# Nanobody mutants against a RelE/ParE family toxin

The target is a bacterial type II toxin-antitoxin system toxin of the RelE/ParE family.

Target sequence: MAIYKTRWFNRWAKDQKLNDSSLCNAVAEMAAGLYDADLGGGLFKKRIARSGKGKRAGFRTLVATNKGDSWFFVFGFPKNERSNIDQDEKEALKKLSSELLSLTAEALETAKLKDELIEVICNEEEKVSNS

Starting nanobody, numbered sequentially along the chain rather than by an antibody scheme: QVQLQESGGGLVQAGGSLKLSCTASGLDFGDYSMGWFRQIARKKREFVASIGSLPGVTNYLDSVKGRFIISRDDAKNTLYLQMNSLKPEDTAVYYCAANYTPLPLRRDPDYDYWGQGTQVTVSS

All structures and binding effects here come from computation, not from measurement.

## L103->N + D108->N

Both mutations fall in the binder's CDR3. L103 packs against the target's F75, E89, A92 and L93, while D108 has no steady contact.

The mutant is far inferior by the score, and the starting design remains the running best. No reliable binding pose emerges. A polar amide probably suits this largely hydrophobic patch poorly, although an effect of D108->N cannot be excluded.

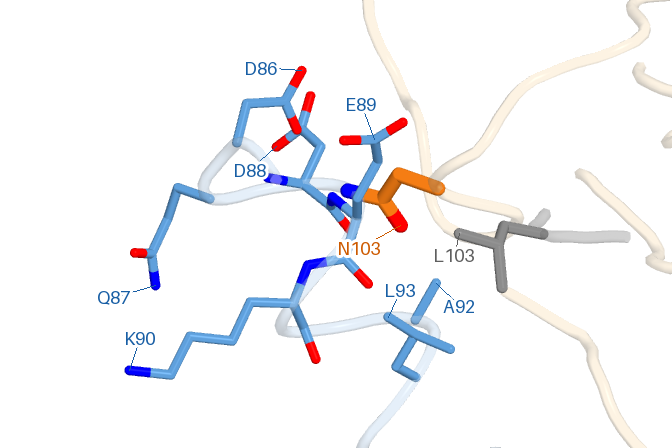
L103->N, overlaid on the earlier pose near target E89, A92 and L93, with the old side chain gray, the new one orange and target residues blue. Dashes in these pictures mark polar contacts in a single prediction; the text goes by what most predictions agree on, which may be fewer bonds.

## L105->V

The binder's L105, in CDR3, lies against target D88 and E89.

Predicted affinity decreases, so leucine stays. Valine touches only D88, and the neighboring binder R106 loses its salt bridges to target D88 and E91. The shorter, beta-branched side chain seems to lack the reach to cover both acidic residues.

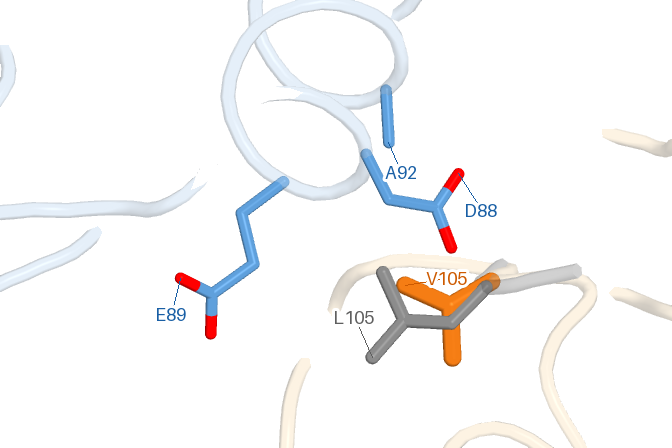
L105->V beside target D88, E89 and A92.

## V57->A + L105->F

In the binder, V57 of CDR2 rests on target L96 and E99, and L105 on D88 and E89.

Predicted affinity decreases sharply and the pair is dropped. The mutant cannot be placed on the target with confidence. Alanine may leave a gap, or phenylalanine may crowd the CDR3 contact, but the two effects cannot be separated.

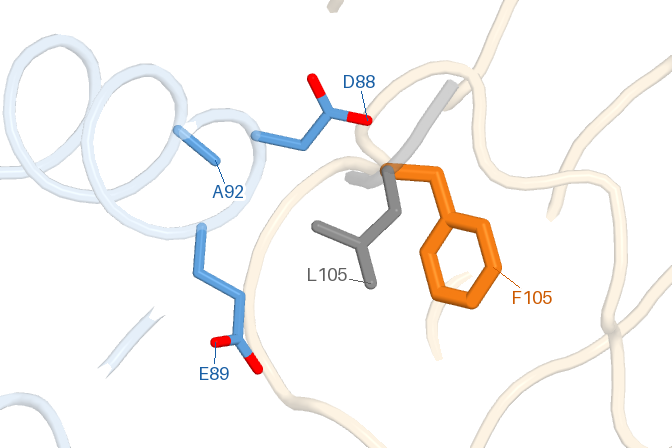
L105->F, superimposed on the earlier pose near target D88, E89 and A92.

## G30->R + R107->K

The binder's G30, in CDR1, makes a backbone hydrogen bond to target R7. Its R107, in CDR3, forms salt bridges with target D86 and D88.

This mutant is superior by the score and becomes the running best. R30 lies against R7 despite their like charges, and binder D28 gains packing on target R11. K107 only grazes D88, while binder V57 loses target E99 and R106 loses its bridge to E91. Added CDR1 packing may outweigh these losses, but the contacts do not clearly explain the gain, and neither mutation can claim it alone.

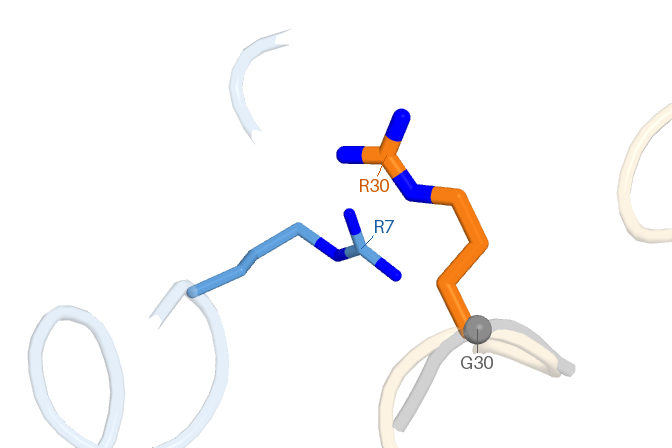
G30->R next to target R7.

## R106->P

The binder's R106 meets target D88 through packing, a salt bridge and a backbone hydrogen bond. It also sits near the like-charged target K95.

By the score, the mutant is inferior, and arginine is kept. Proline retains only the packing. Binder K107 picks up a salt bridge to D88 and D110 no longer sits close to it, but L105 loses its packing there. Proline has neither a charge nor a backbone NH, which probably weakens the loop's hold on D88.

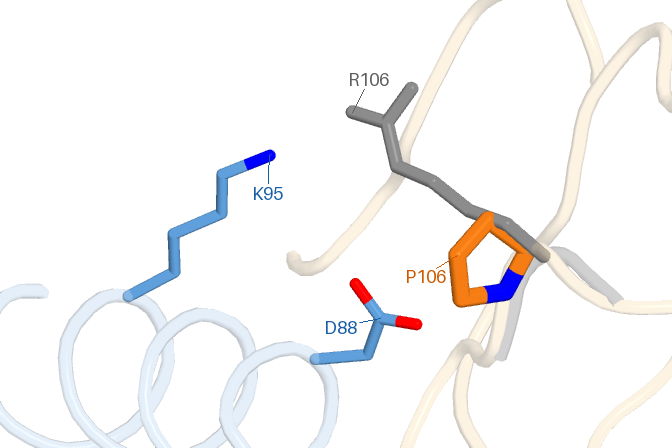
R106->P with target D88 and K95.

## T101->S + D110->S

In the binder's CDR3, T101 brushes target W8 and F75, and D110 sits close to the like-charged target D86 and D88.

Predicted affinity increases, and both mutations join the running best. S101 makes the same light contacts, S110 has no steady partner, and binder D28 loses its packing on target R11. Removing a negative charge beside an acidic patch is a plausible cause, though this pair does not isolate it.

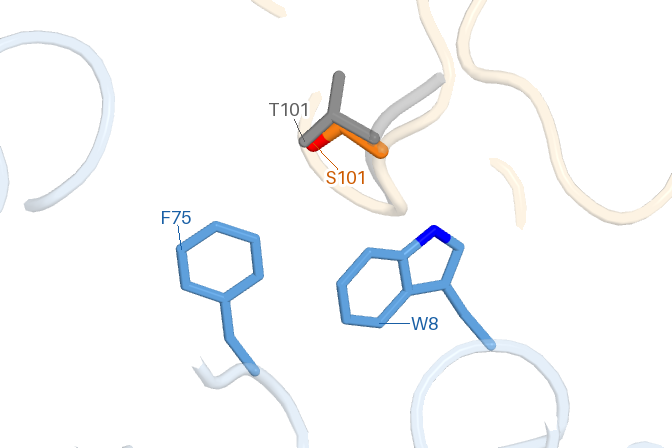
T101->S near target W8 and F75.

## P55->K + S101->R

The binder's P55, in CDR2, has no steady contact in the running best. S101 lightly touches target W8 and F75.

The result is far inferior by the score and is not carried forward. K55 finds no partner. R101 packs against F75 and forms a salt bridge with target E89, but also approaches the positive target R82. Binder K107 gains contacts with D88, whereas R30 loses a hydrogen bond to the backbone of target K114 and V57 loses its packing on K95. A bulky arginine may shift the binder, or losing proline may loosen CDR2.

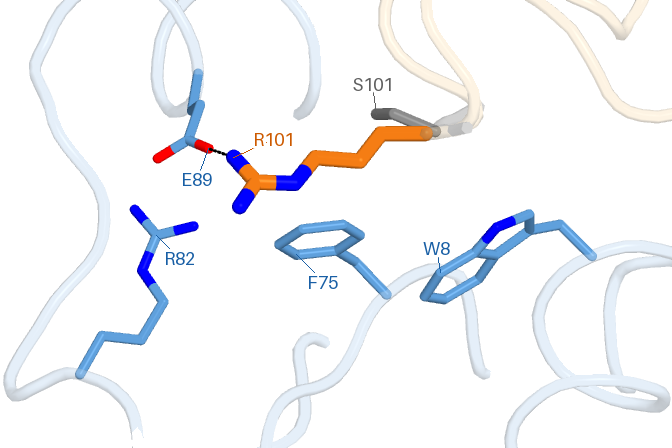
S101->R among target W8, F75, R82 and E89.

## Y100->K + L105->T

Within the binder's CDR3, Y100 packs against target W8, and L105 against D88 and E89.

A large decrease in predicted affinity follows, leaving the running best unchanged. K100 hardly reaches W8. T105 hydrogen-bonds to D88 in place of the leucine's packing, and binder R106 no longer lies near target K95. The new bond probably cannot repay packing lost at two positions, though each mutation's share is unknown.

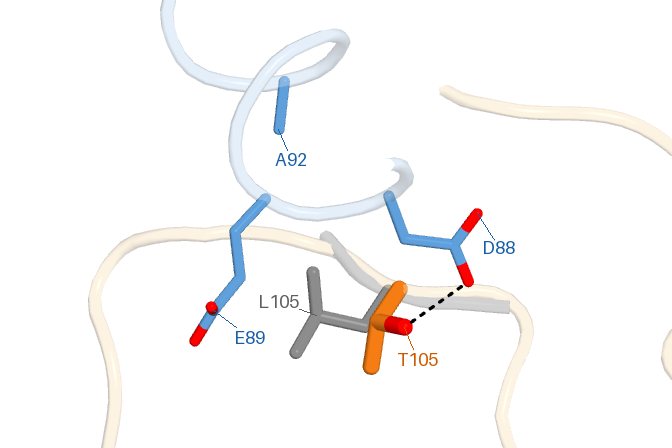
L105->T beside target D88, E89 and A92.

## Y100->V + P104->L

The binder's Y100 contacts target W8, and P104, also in CDR3, sits on target A92.

Predicted affinity decreases steeply, and neither mutation is kept. The model finds no dependable pose. Valine removes an aromatic partner for W8, and leucine replaces a proline that may hold the loop in shape. Either could be responsible.

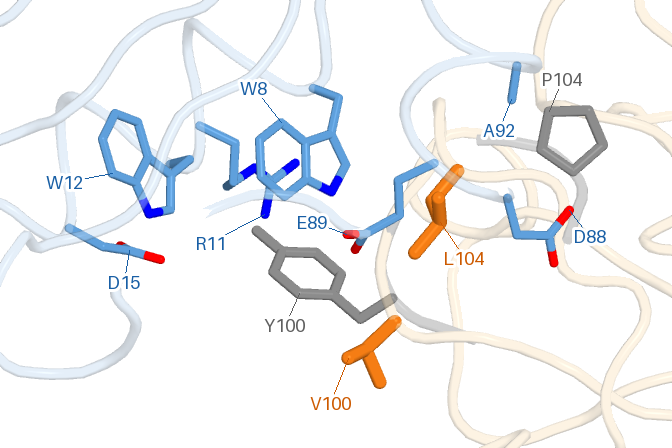
Y100->V + P104->L, overlaid on the earlier pose, with target residues including W8, R11 and A92.

## L54->M

In the running best, the binder's L54 in CDR2 packs against target E116.

Predicted affinity is essentially unchanged, so leucine remains. Methionine contacts target T6, L96 and L100 instead. The flexible side chain appears to trade one set of contacts for another of similar worth.

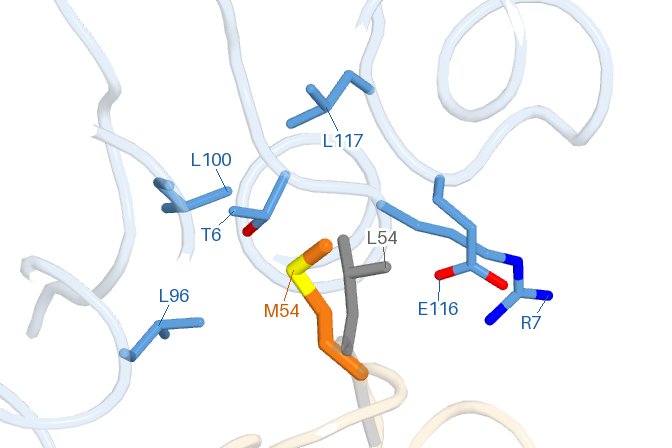
L54->M near target T6, L96, L100 and E116.

## V57->I + Y100->G

The binder's V57 now lies on target K95 and L96, and Y100 on W8.

The mutant is inferior by the score and is set aside. I57 keeps both contacts and adds target E99, while G100 offers W8 only a backbone hydrogen bond. Loss of the ring is the likelier cost, consistent with the other mutants lacking Y100, although each of them carries a second mutation.

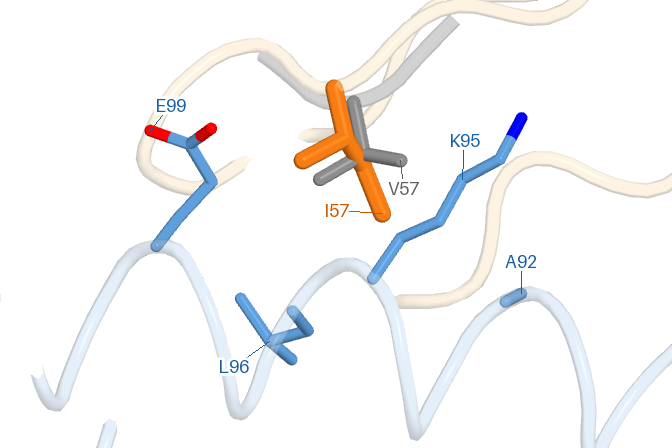
V57->I against target K95, L96 and E99.

## S101->M

The binder's S101 makes only glancing contact with target W8 and F75.

Predicted affinity decreases greatly, and serine stays. Methionine packs against F75, and binder R106 gains salt bridges to target D88 and E91, but R30 loses its hydrogen bond to the target K114 backbone. That bond also vanishes in the mutant carrying R101, suggesting that a long side chain here displaces the binder.

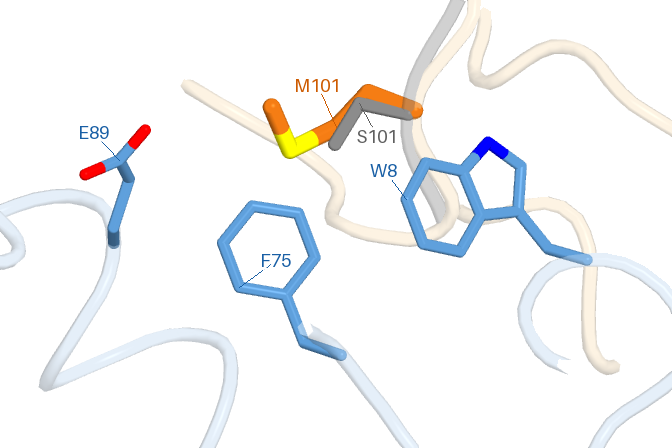
S101->M with target W8, F75 and E89.

## L54->F

The binder's L54 again starts from its contact with target E116.

By the score, this mutant is superior, and it becomes the running best. F54 keeps E116 and adds target L100, A111 and L117, while binder P55 gains packing on L100. The broad, rigid ring probably fills this mostly hydrophobic site more completely than leucine or methionine.

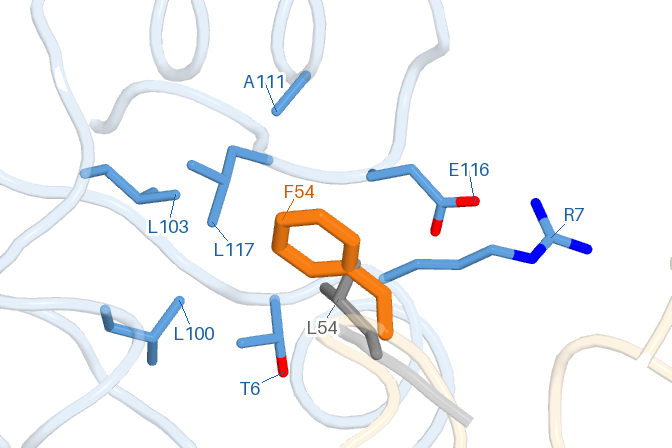
L54->F among target L100, A111, E116 and L117.

## P102->L

The binder's P102, in CDR3, packs against the target's aromatic W8 and F75.

Predicted affinity decreases, so proline is retained. Leucine keeps W8 but exchanges F75 for target L96. Binder Y100 also loses W8, and D28 loses its salt bridge to target R11. The compact proline likely fits the aromatic pair while positioning the surrounding loop.

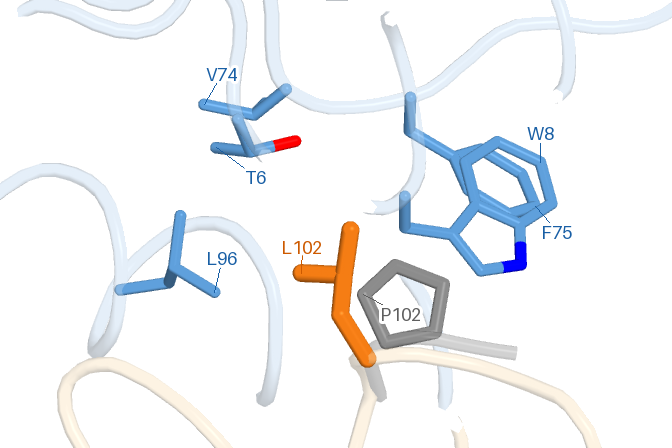
L102 replacing P102 near target W8, F75 and L96.

## S101->V

The binder's S101 still skims target W8 and F75.

The mutant proves far inferior by the score and is discarded. Valine only grazes W8, and binder Y100 loses its packing there. Valine is about the size of the starting threonine, so bulk alone is an unlikely explanation. A hydroxyl may help support the loop's shape, although the target contacts do not show this.

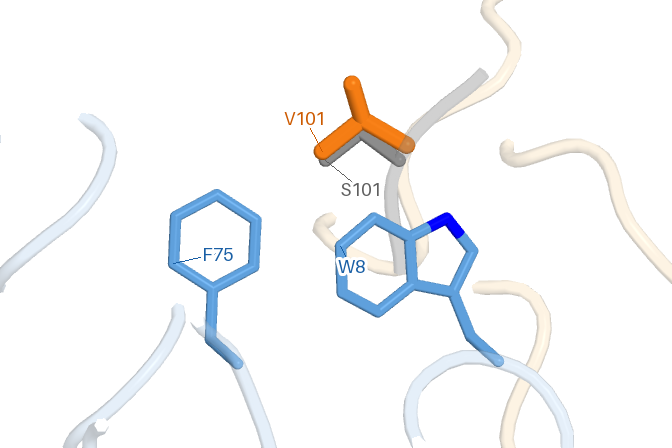
S101->V beside target W8 and F75.

## S101->T

This mutation restores the binder's starting residue where S101 lightly contacts target W8 and F75.

The score is about level, and the running best keeps serine. Threonine makes the same faint contacts. Its tolerance, set against the nearly same-shaped valine, supports a preference for a small hydroxyl-bearing residue. It also suggests that D110->S supplied most of the earlier paired gain, though this comparison is made with F54 present.

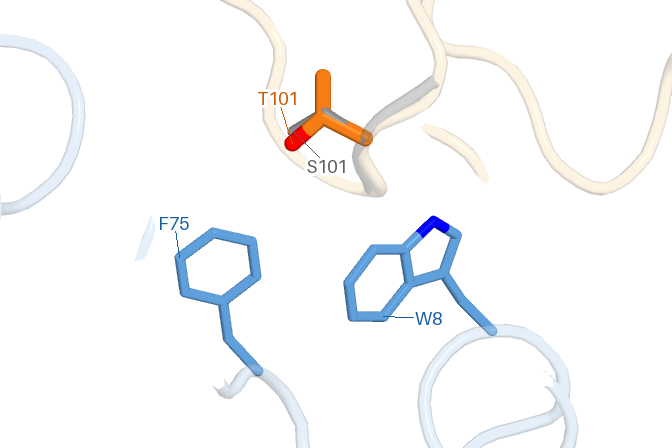
S101->T beside target W8 and F75.

## The final design and what the target favors

The best design overall carries G30->R + L54->F + T101->S + R107->K + D110->S. It is far superior to the start by the score, and its interface is predicted with confidence.

Final sequence: QVQLQESGGGLVQAGGSLKLSCTASGLDFRDYSMGWFRQIARKKREFVASIGSFPGVTNYLDSVKGRFIISRDDAKNTLYLQMNSLKPEDTAVYYCAANYSPLPLRKDPSYDYWGQGTQVTVSS

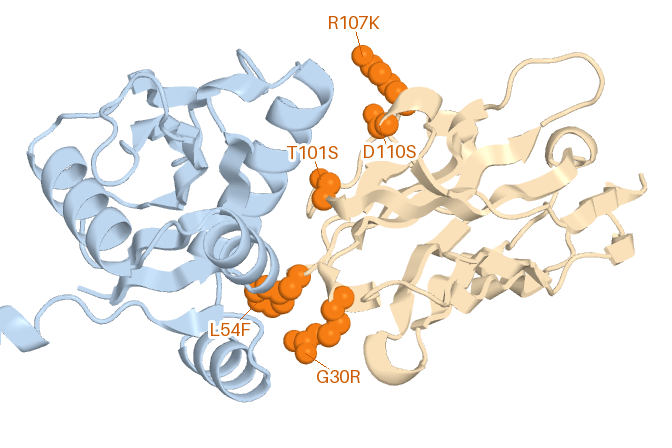
The final complex, with the target pale blue, the binder pale orange and side chains that differ from the start as orange spheres.

In CDR1, the modelled interface pairs acidic D28 and D31 with target R7 and R11, though neither position is varied. Binder R30, introduced together with K107, packs against R7, hydrogen-bonds to the K114 backbone and forms a salt bridge with E116.

In CDR2, the predictions favor an aromatic ring at 54, set against target L100, A111, E116 and L117. Binder P55 and V57 cover the helix around target K95 to L100, and T58 and N59 hydrogen-bond to K95.

In CDR3, they favor serine or threonine at 101, proline at 102 against target W8 and F75, leucine at 105 over D88 and E89, and arginine at 106 beside D88. Paired mutations give less certain support for an aromatic residue at 100 against W8, leucine at 103 in the F75, A92 and L93 patch, proline at 104 on A92, and a neutral residue at 110.

The predictions argue against long or purely hydrophobic side chains at binder position 101, leucine at 102, shortening 105, proline at 106 and, probably, negative charge near target D86 and D88. They also warn against counting on a new salt bridge or hydrogen bond when it comes at the cost of contacts elsewhere.